# A nanobody against TusB, one substitution at a time

The target is TusB, a subunit of a sulfurtransferase complex from Marinospirillum.

Target sequence: MASLHQLNAQHKLANCLKLLAKTDSLVLIEAAVALAVQADFLQQLPQGVSVFALSSDLQARGLLNNCSPAIQPLSDAEWVAASLEADRVCSW

The binder is a 114-residue nanobody, numbered sequentially along its chain rather than by an antibody scheme.

Starting design: DVQLQESGGGLVQAGGSLRLSCAASGSLSSYNEVGWWRQAPGKEREFVARIFSTGLIDLADSVKGRFTISIDSAENTLALQMNRLKPEDTAVYYCFAGGILRYWGQGTQVTVSS

In silico complex, binder last:
């Protein structure tokens, strides 16, 4: 049973981490996609968490080509499908 | 849904080796990440290793230098080579594949005796 966490701003990361379990997924959207290009971001997460960033938000900010190889860009269609399949969606 | 089937588990003495395999019903190259997690009795499931579609390999600190993860494209199987096994490695090992959606195998028991 896994939750899908959606984070839209960097400053909310600390509160998100309090609830983020190692089997959960984290989707970066809006301004939070800037985390996808920060060198130490993944080290803050429980080992094994799957991290994604919305492709449209990365592209809008000119970050798509700089995204970490451990963070997968996610299409809008994929994001919708994942939200429908998740046991819980946690929006921050 | 993809089906994942683990094999290769068993009983081994400390210091020994085992090789786990995971067969998938669909092409492993189509998933954003494939890998292994494990769960010991009374403990939470723990990350072991993964390969991202980018080719990046991520290993848990506790297994670095001892475990190797690989994909055999010809056989469409994911492998975990486990060397210098310790009693602490005793667990059910689960194969996983996916991206934003994750699929799990049924697990294979690995028991490391002292």

The site on TusB spans strand residues L4, S25, V27, S50, F52, Q72 and L74, helical residues E78, A82 and E85, and loop segments K22–T23, Q47–V49 and P69–I71. At the start, the nanobody's CDR3 reaches the strands and helix, CDR1 meets S50 and Q72, and CDR2 and the framework cover the loops. Both chains have an F52, so I specify which is meant.

Every structure and binding effect here is computed, and none has been measured in a laboratory. Each round makes one substitution in the parent, the best design so far, and is judged against it.

## Round 1: L59M

Computed binding is essentially unchanged. In CDR2, L59 only grazes target Q47, and methionine gains a hydrogen bond to that residue through its backbone. The new bond brings no evident advantage, and leucine stays.

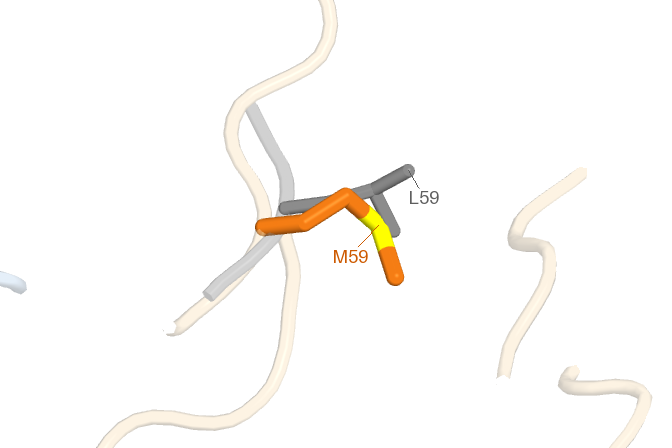
Close-up of L59M, with the old side chain gray and the new one orange; target residues, blue in these views, are too distant to be drawn here. The close-ups each come from a single predicted structure, whose polar contacts are dashed; the discussion ignores those that don't recur across predictions.

## Round 2: L56E

This substitution is expected to reduce affinity sharply. L56 of CDR2 rests against target A70, whereas glutamate loses that contact and merely brushes P69. Proline and alanine side chains offer a carboxylate nothing to pair with, which probably explains the cost.

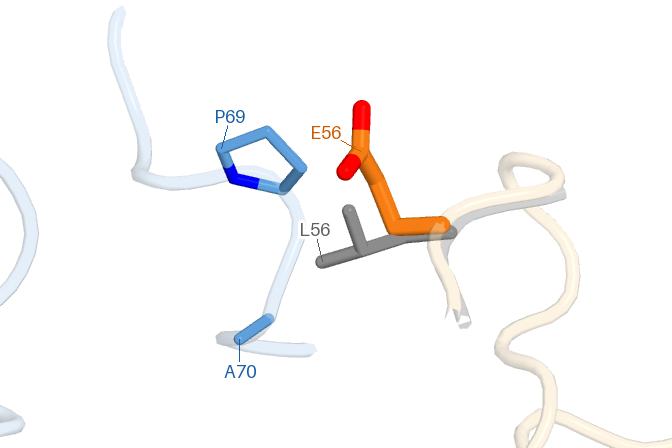
L56E beside target P69 and A70.

## Round 3: R102A

Alanine comes out behind in the prediction. R102 of CDR3 hydrogen-bonds to target S50 and the backbone of G48, and alanine keeps no lasting contact. Framework D61 picks up a hydrogen bond to target Q47, but apparently this cannot make up for the loss.

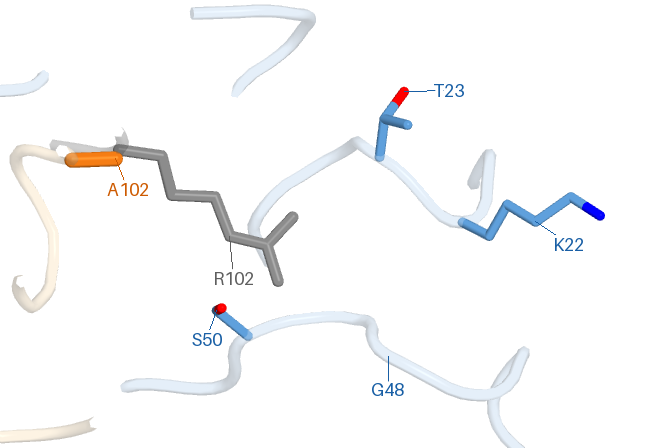
R102A with target K22, T23, G48 and S50.

## Round 4: R102K

Computed binding goes up. Lysine keeps the hydrogen bond to target S50 and gives up the one to G48, while binder D61 again gains its bond to Q47. Taken with alanine, this suggests that a long, positively charged donor reaching S50 matters, and that the G48 bond is dispensable. The contacts do not settle why lysine beats arginine. R102K becomes the parent.

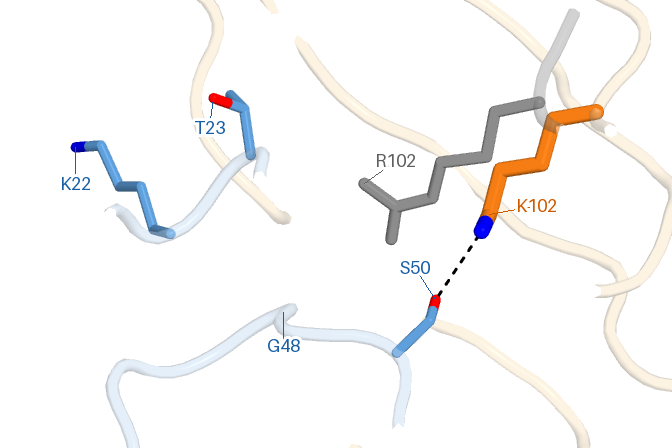
R102K with target K22, T23, G48 and S50.

## Round 5: I100V

The prediction is about level with the parent. I100 of CDR3 sits in a hydrophobic patch formed by target L4, F52, L74 and A82. Valine keeps these neighbors, adds V27 and makes a backbone hydrogen bond to S25.

Elsewhere, binder N32, L101 and W104 gain contacts with target F52, A86 and T23, respectively, while D61 loses a backbone bond to Q47. A longer contact list need not mean a better design, and isoleucine stays.

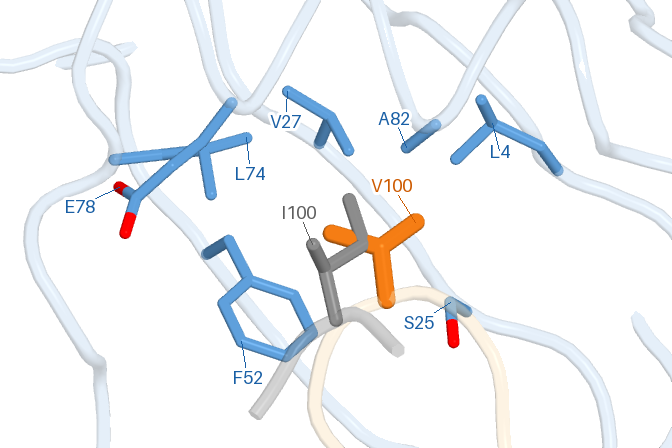
I100V among target L4, S25, V27, F52, L74, E78 and A82.

## Round 6: L59I

The calculation has no real preference here. Like methionine earlier, isoleucine turns a glancing contact with target Q47 into a backbone hydrogen bond. Binder D61 loses a bond to the same glutamine, and the parent is retained.

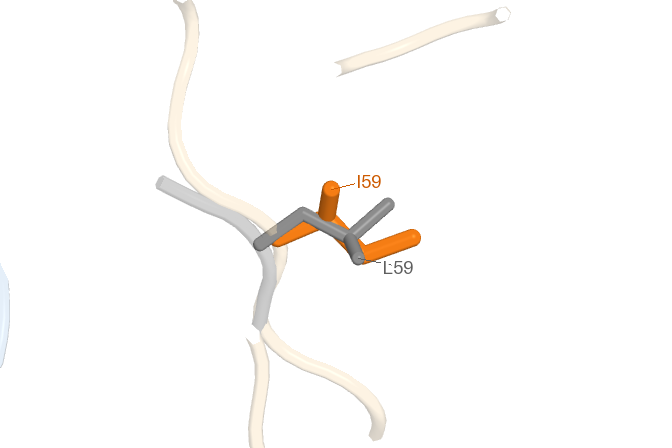
L59I, with no target residue near enough to draw.

## Round 7: F52H

The nanobody is less likely to bind, by the model. Its F52, in CDR2, lies against target A70. Histidine holds that contact, and neighboring S53 gains a hydrogen bond to target Q72. A smaller, more polar ring presumably covers the alanine less well, despite the extra bond.

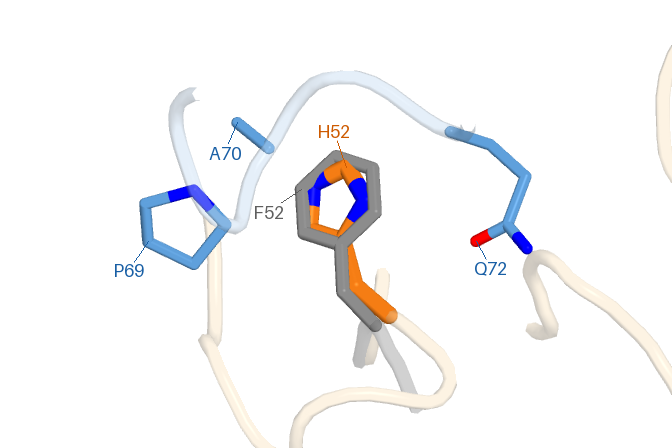
Binder F52H near target P69, A70 and Q72.

## Round 8: F52V

Computed binding falls steeply. With valine replacing the binder's ring over target A70, the model finds no reliable placement for the nanobody, so there are no new contacts to interpret. A short, branched side chain may simply fail to fill the space.

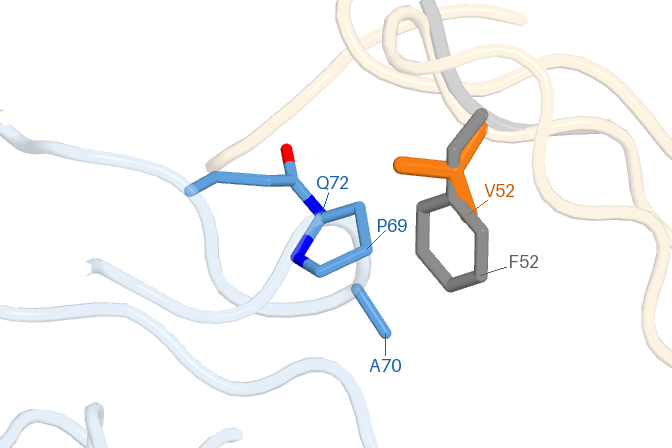
Binder F52V laid onto the parent's pose, with target P69, A70 and Q72.

## Round 9: L59M

On the parent carrying R102K, methionine again leaves predicted binding about where it was. This time it only skims target Q47, as leucine does. The outcome is the same with or without the backbone bond, suggesting that this position contributes little.

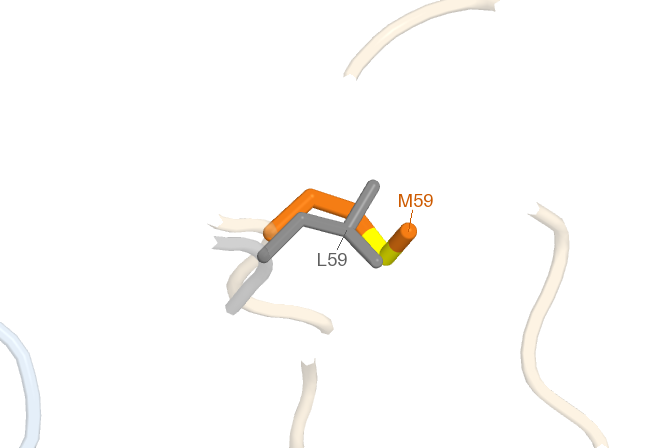
L59M, again with no target residue close enough to show.

## Round 10: R50V

Valine is strongly disfavored by the calculation. R50 of CDR2 lies against target G48 and hydrogen-bonds to the backbone of G48 and V49. Arginine suits such a loop because its guanidinium can donate to exposed carbonyls. Valine has neither the reach nor the donors, and makes no persistent contact. At target Q47, binder L59 gains a backbone bond and D61 loses a hydrogen bond.

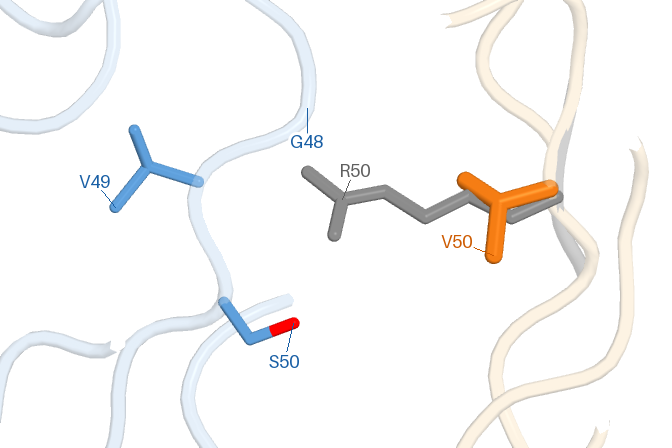
R50V opposite target G48, V49 and S50.

## Round 11: F52W

Tryptophan comes out far behind in the prediction. The binder's larger ring leaves target A70 for S50, and the interface rearranges. Binder T54 loses both its packing and its hydrogen bond to target P69, and D61 loses its backbone bond to Q47.

In exchange, binder N32 touches target F52, R50 bonds to target S50, and the I100 backbone bonds to target S25. The added bulk seems to dislodge CDR2 from the P69–A70 loop.

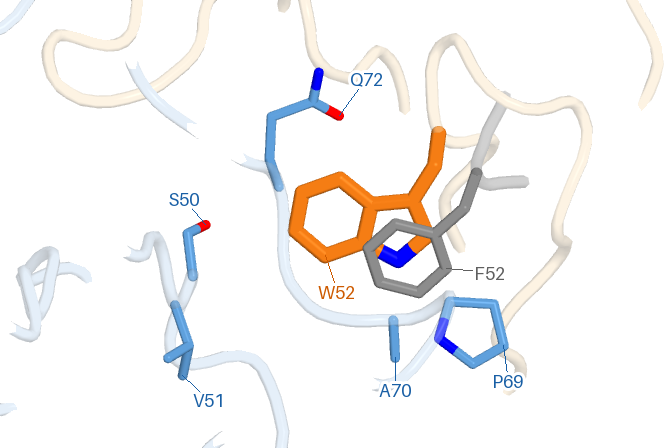
Binder F52W with target S50, V51, P69, A70 and Q72.

## Round 12: F52E

A large drop in affinity is expected. The binder's phenyl contact with target A70 is gone, and the model cannot settle on a docked arrangement. Removing the ring and putting a charge by a nonpolar surface could both contribute.

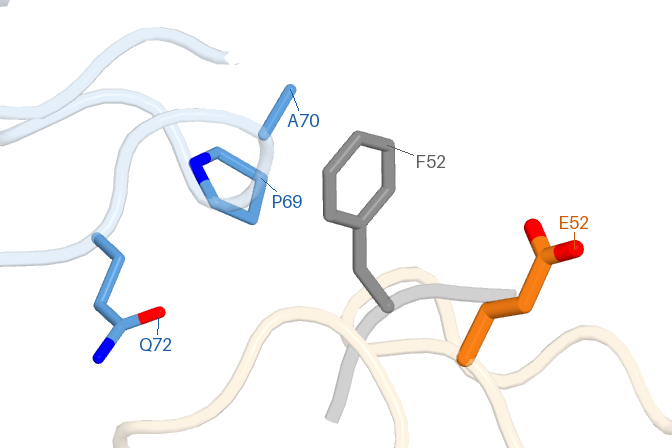
Binder F52E near target P69, A70 and Q72.

## Round 13: R50L

Computed binding goes down heavily, and no trustworthy complex emerges. Leucine is longer than valine, but its side chain cannot supply arginine's hydrogen bonds to the target's G48–V49 backbone either. Their loss is the likely cause.

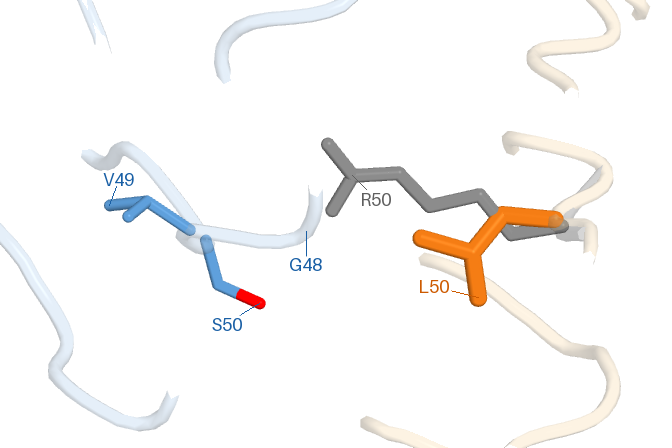
R50L laid onto the parent's pose, with target G48, V49 and S50.

## Round 14: R50I

By the model, this variant is much less likely to bind. Isoleucine makes no stable contact in place of arginine's hold on target G48 and V49, although binder L59 gains a backbone bond to Q47. Valine, leucine and isoleucine all point to a need for polar reach here.

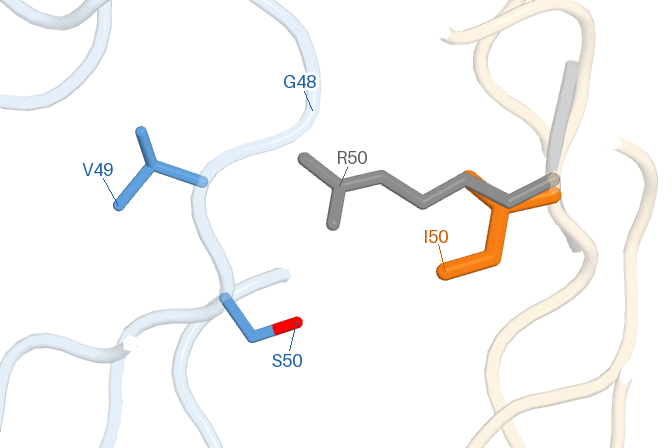
R50I opposite target G48, V49 and S50.

## Round 15: I100M

Methionine is disfavored by the calculation. It touches target L4, F52, L74 and A82, as isoleucine does, and adds V27, so lost contacts do not explain the result. Since valine is tolerated, the patch may prefer a compact, β-branched side chain to a flexible one.

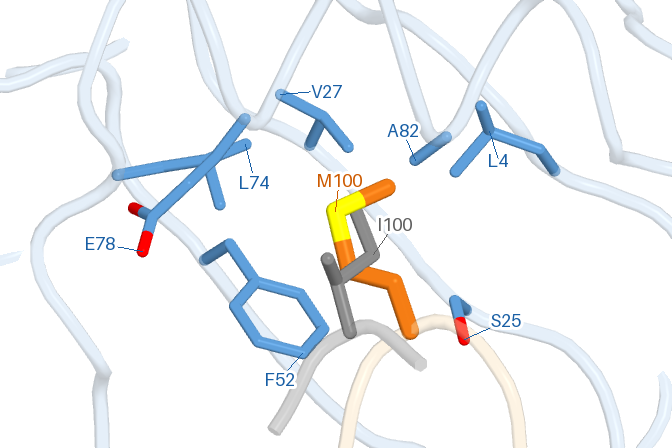
I100M among target L4, S25, V27, F52, L74, E78 and A82.

## Round 16: N32F

Phenylalanine is expected to enhance affinity. N32 of CDR1 touches and hydrogen-bonds to target Q72. The ring gives up that bond but spreads across A70, I71 and Q72. Covering more of this partly nonpolar stretch is plausibly worth more than a polar bond that water can also supply. N32F joins R102K in the parent.

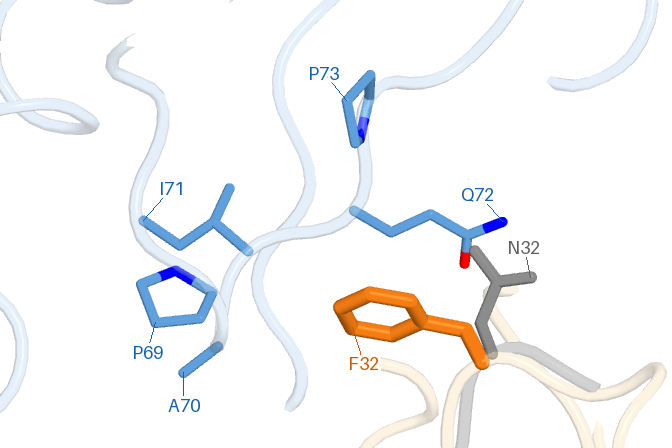
N32F beside target P69, A70, I71, Q72 and P73.

## Round 17: L56K

Computed binding goes down. In the current parent, L56 contacts both target P69 and A70, and lysine does too, probably through its methylenes. The contacts alone do not explain the decline, but with either charge disfavored, this spot appears to prefer a nonpolar partner.

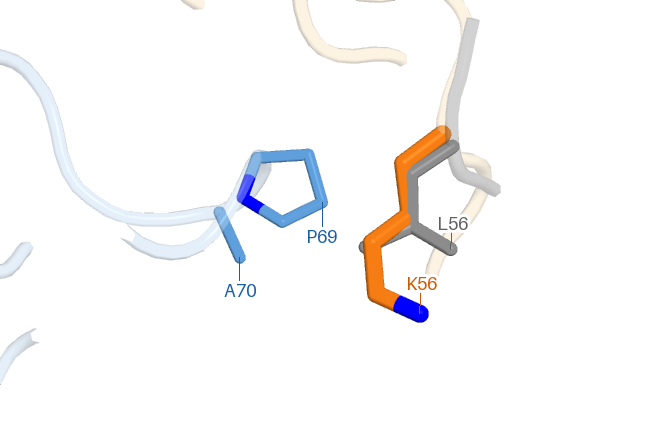
L56K beside target P69 and A70.

## Round 18: F52W

With N32F present, tryptophan comes out behind in the prediction, though by less than before. The binder's new ring stays on target A70, but its neighbor L56 loses contact with that residue. Again the extra bulk seems to disturb CDR2's fit, and phenylalanine stays.

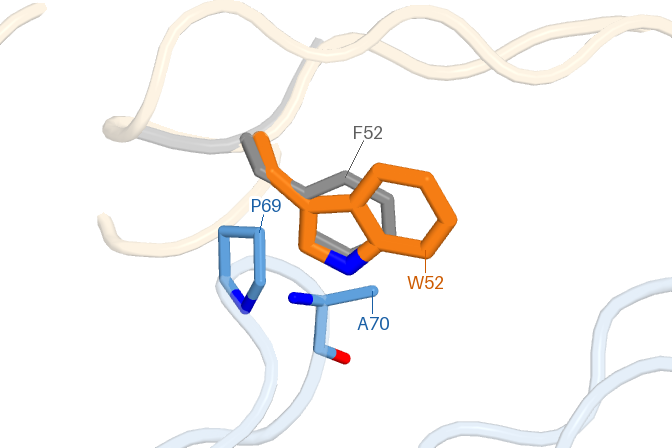
Binder F52W beside target P69 and A70.

## The final design: N32F/R102K

The best design carries N32F/R102K. It comes out far ahead of the start in the prediction, and its interface is modelled with confidence.

Final sequence: DVQLQESGGGLVQAGGSLRLSCAASGSLSSYFEVGWWRQAPGKEREFVARIFSTGLIDLADSVKGRFTISIDSAENTLALQMNRLKPEDTAVYYCFAGGILKYWGQGTQVTVSS

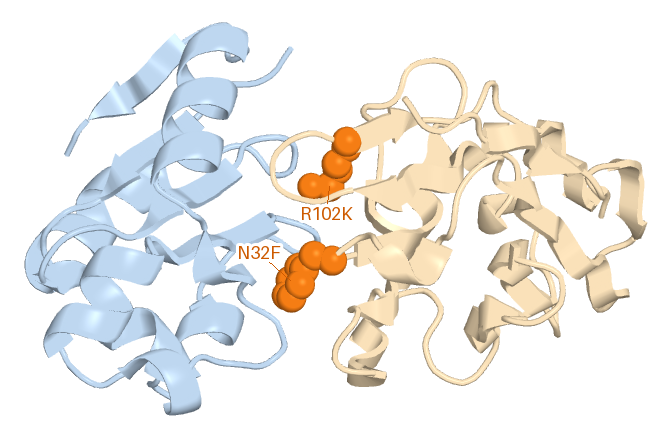
The whole final complex, with the target pale blue, the binder pale orange and the side chains that differ from the start as orange spheres.

## What TusB wants from a binder

Along the target's P69–Q72 stretch, the predictions favor well-fitted nonpolar cover from binder F32, F52 and L56. Position 52 is particular, preferring phenylalanine to every smaller, larger or more polar replacement tried. Charge at 56 is disfavored, especially glutamate.

At the target's G48–S50 stretch, they favor long hydrogen-bond donors: arginine at binder position 50 for the backbone, and lysine at 102 for the serine. Aliphatic residues at 50 and alanine at 102 are the changes to avoid.

For the hydrophobic patch around target F52, L74 and A82, the calculation prefers isoleucine or valine at binder position 100 to methionine. Position 59 accepts leucine, isoleucine and methionine about equally. Binder E33, W37, R45, F47, T54, D61 and L101 also touch the target in the final model, but they are never varied, so their preferences remain open.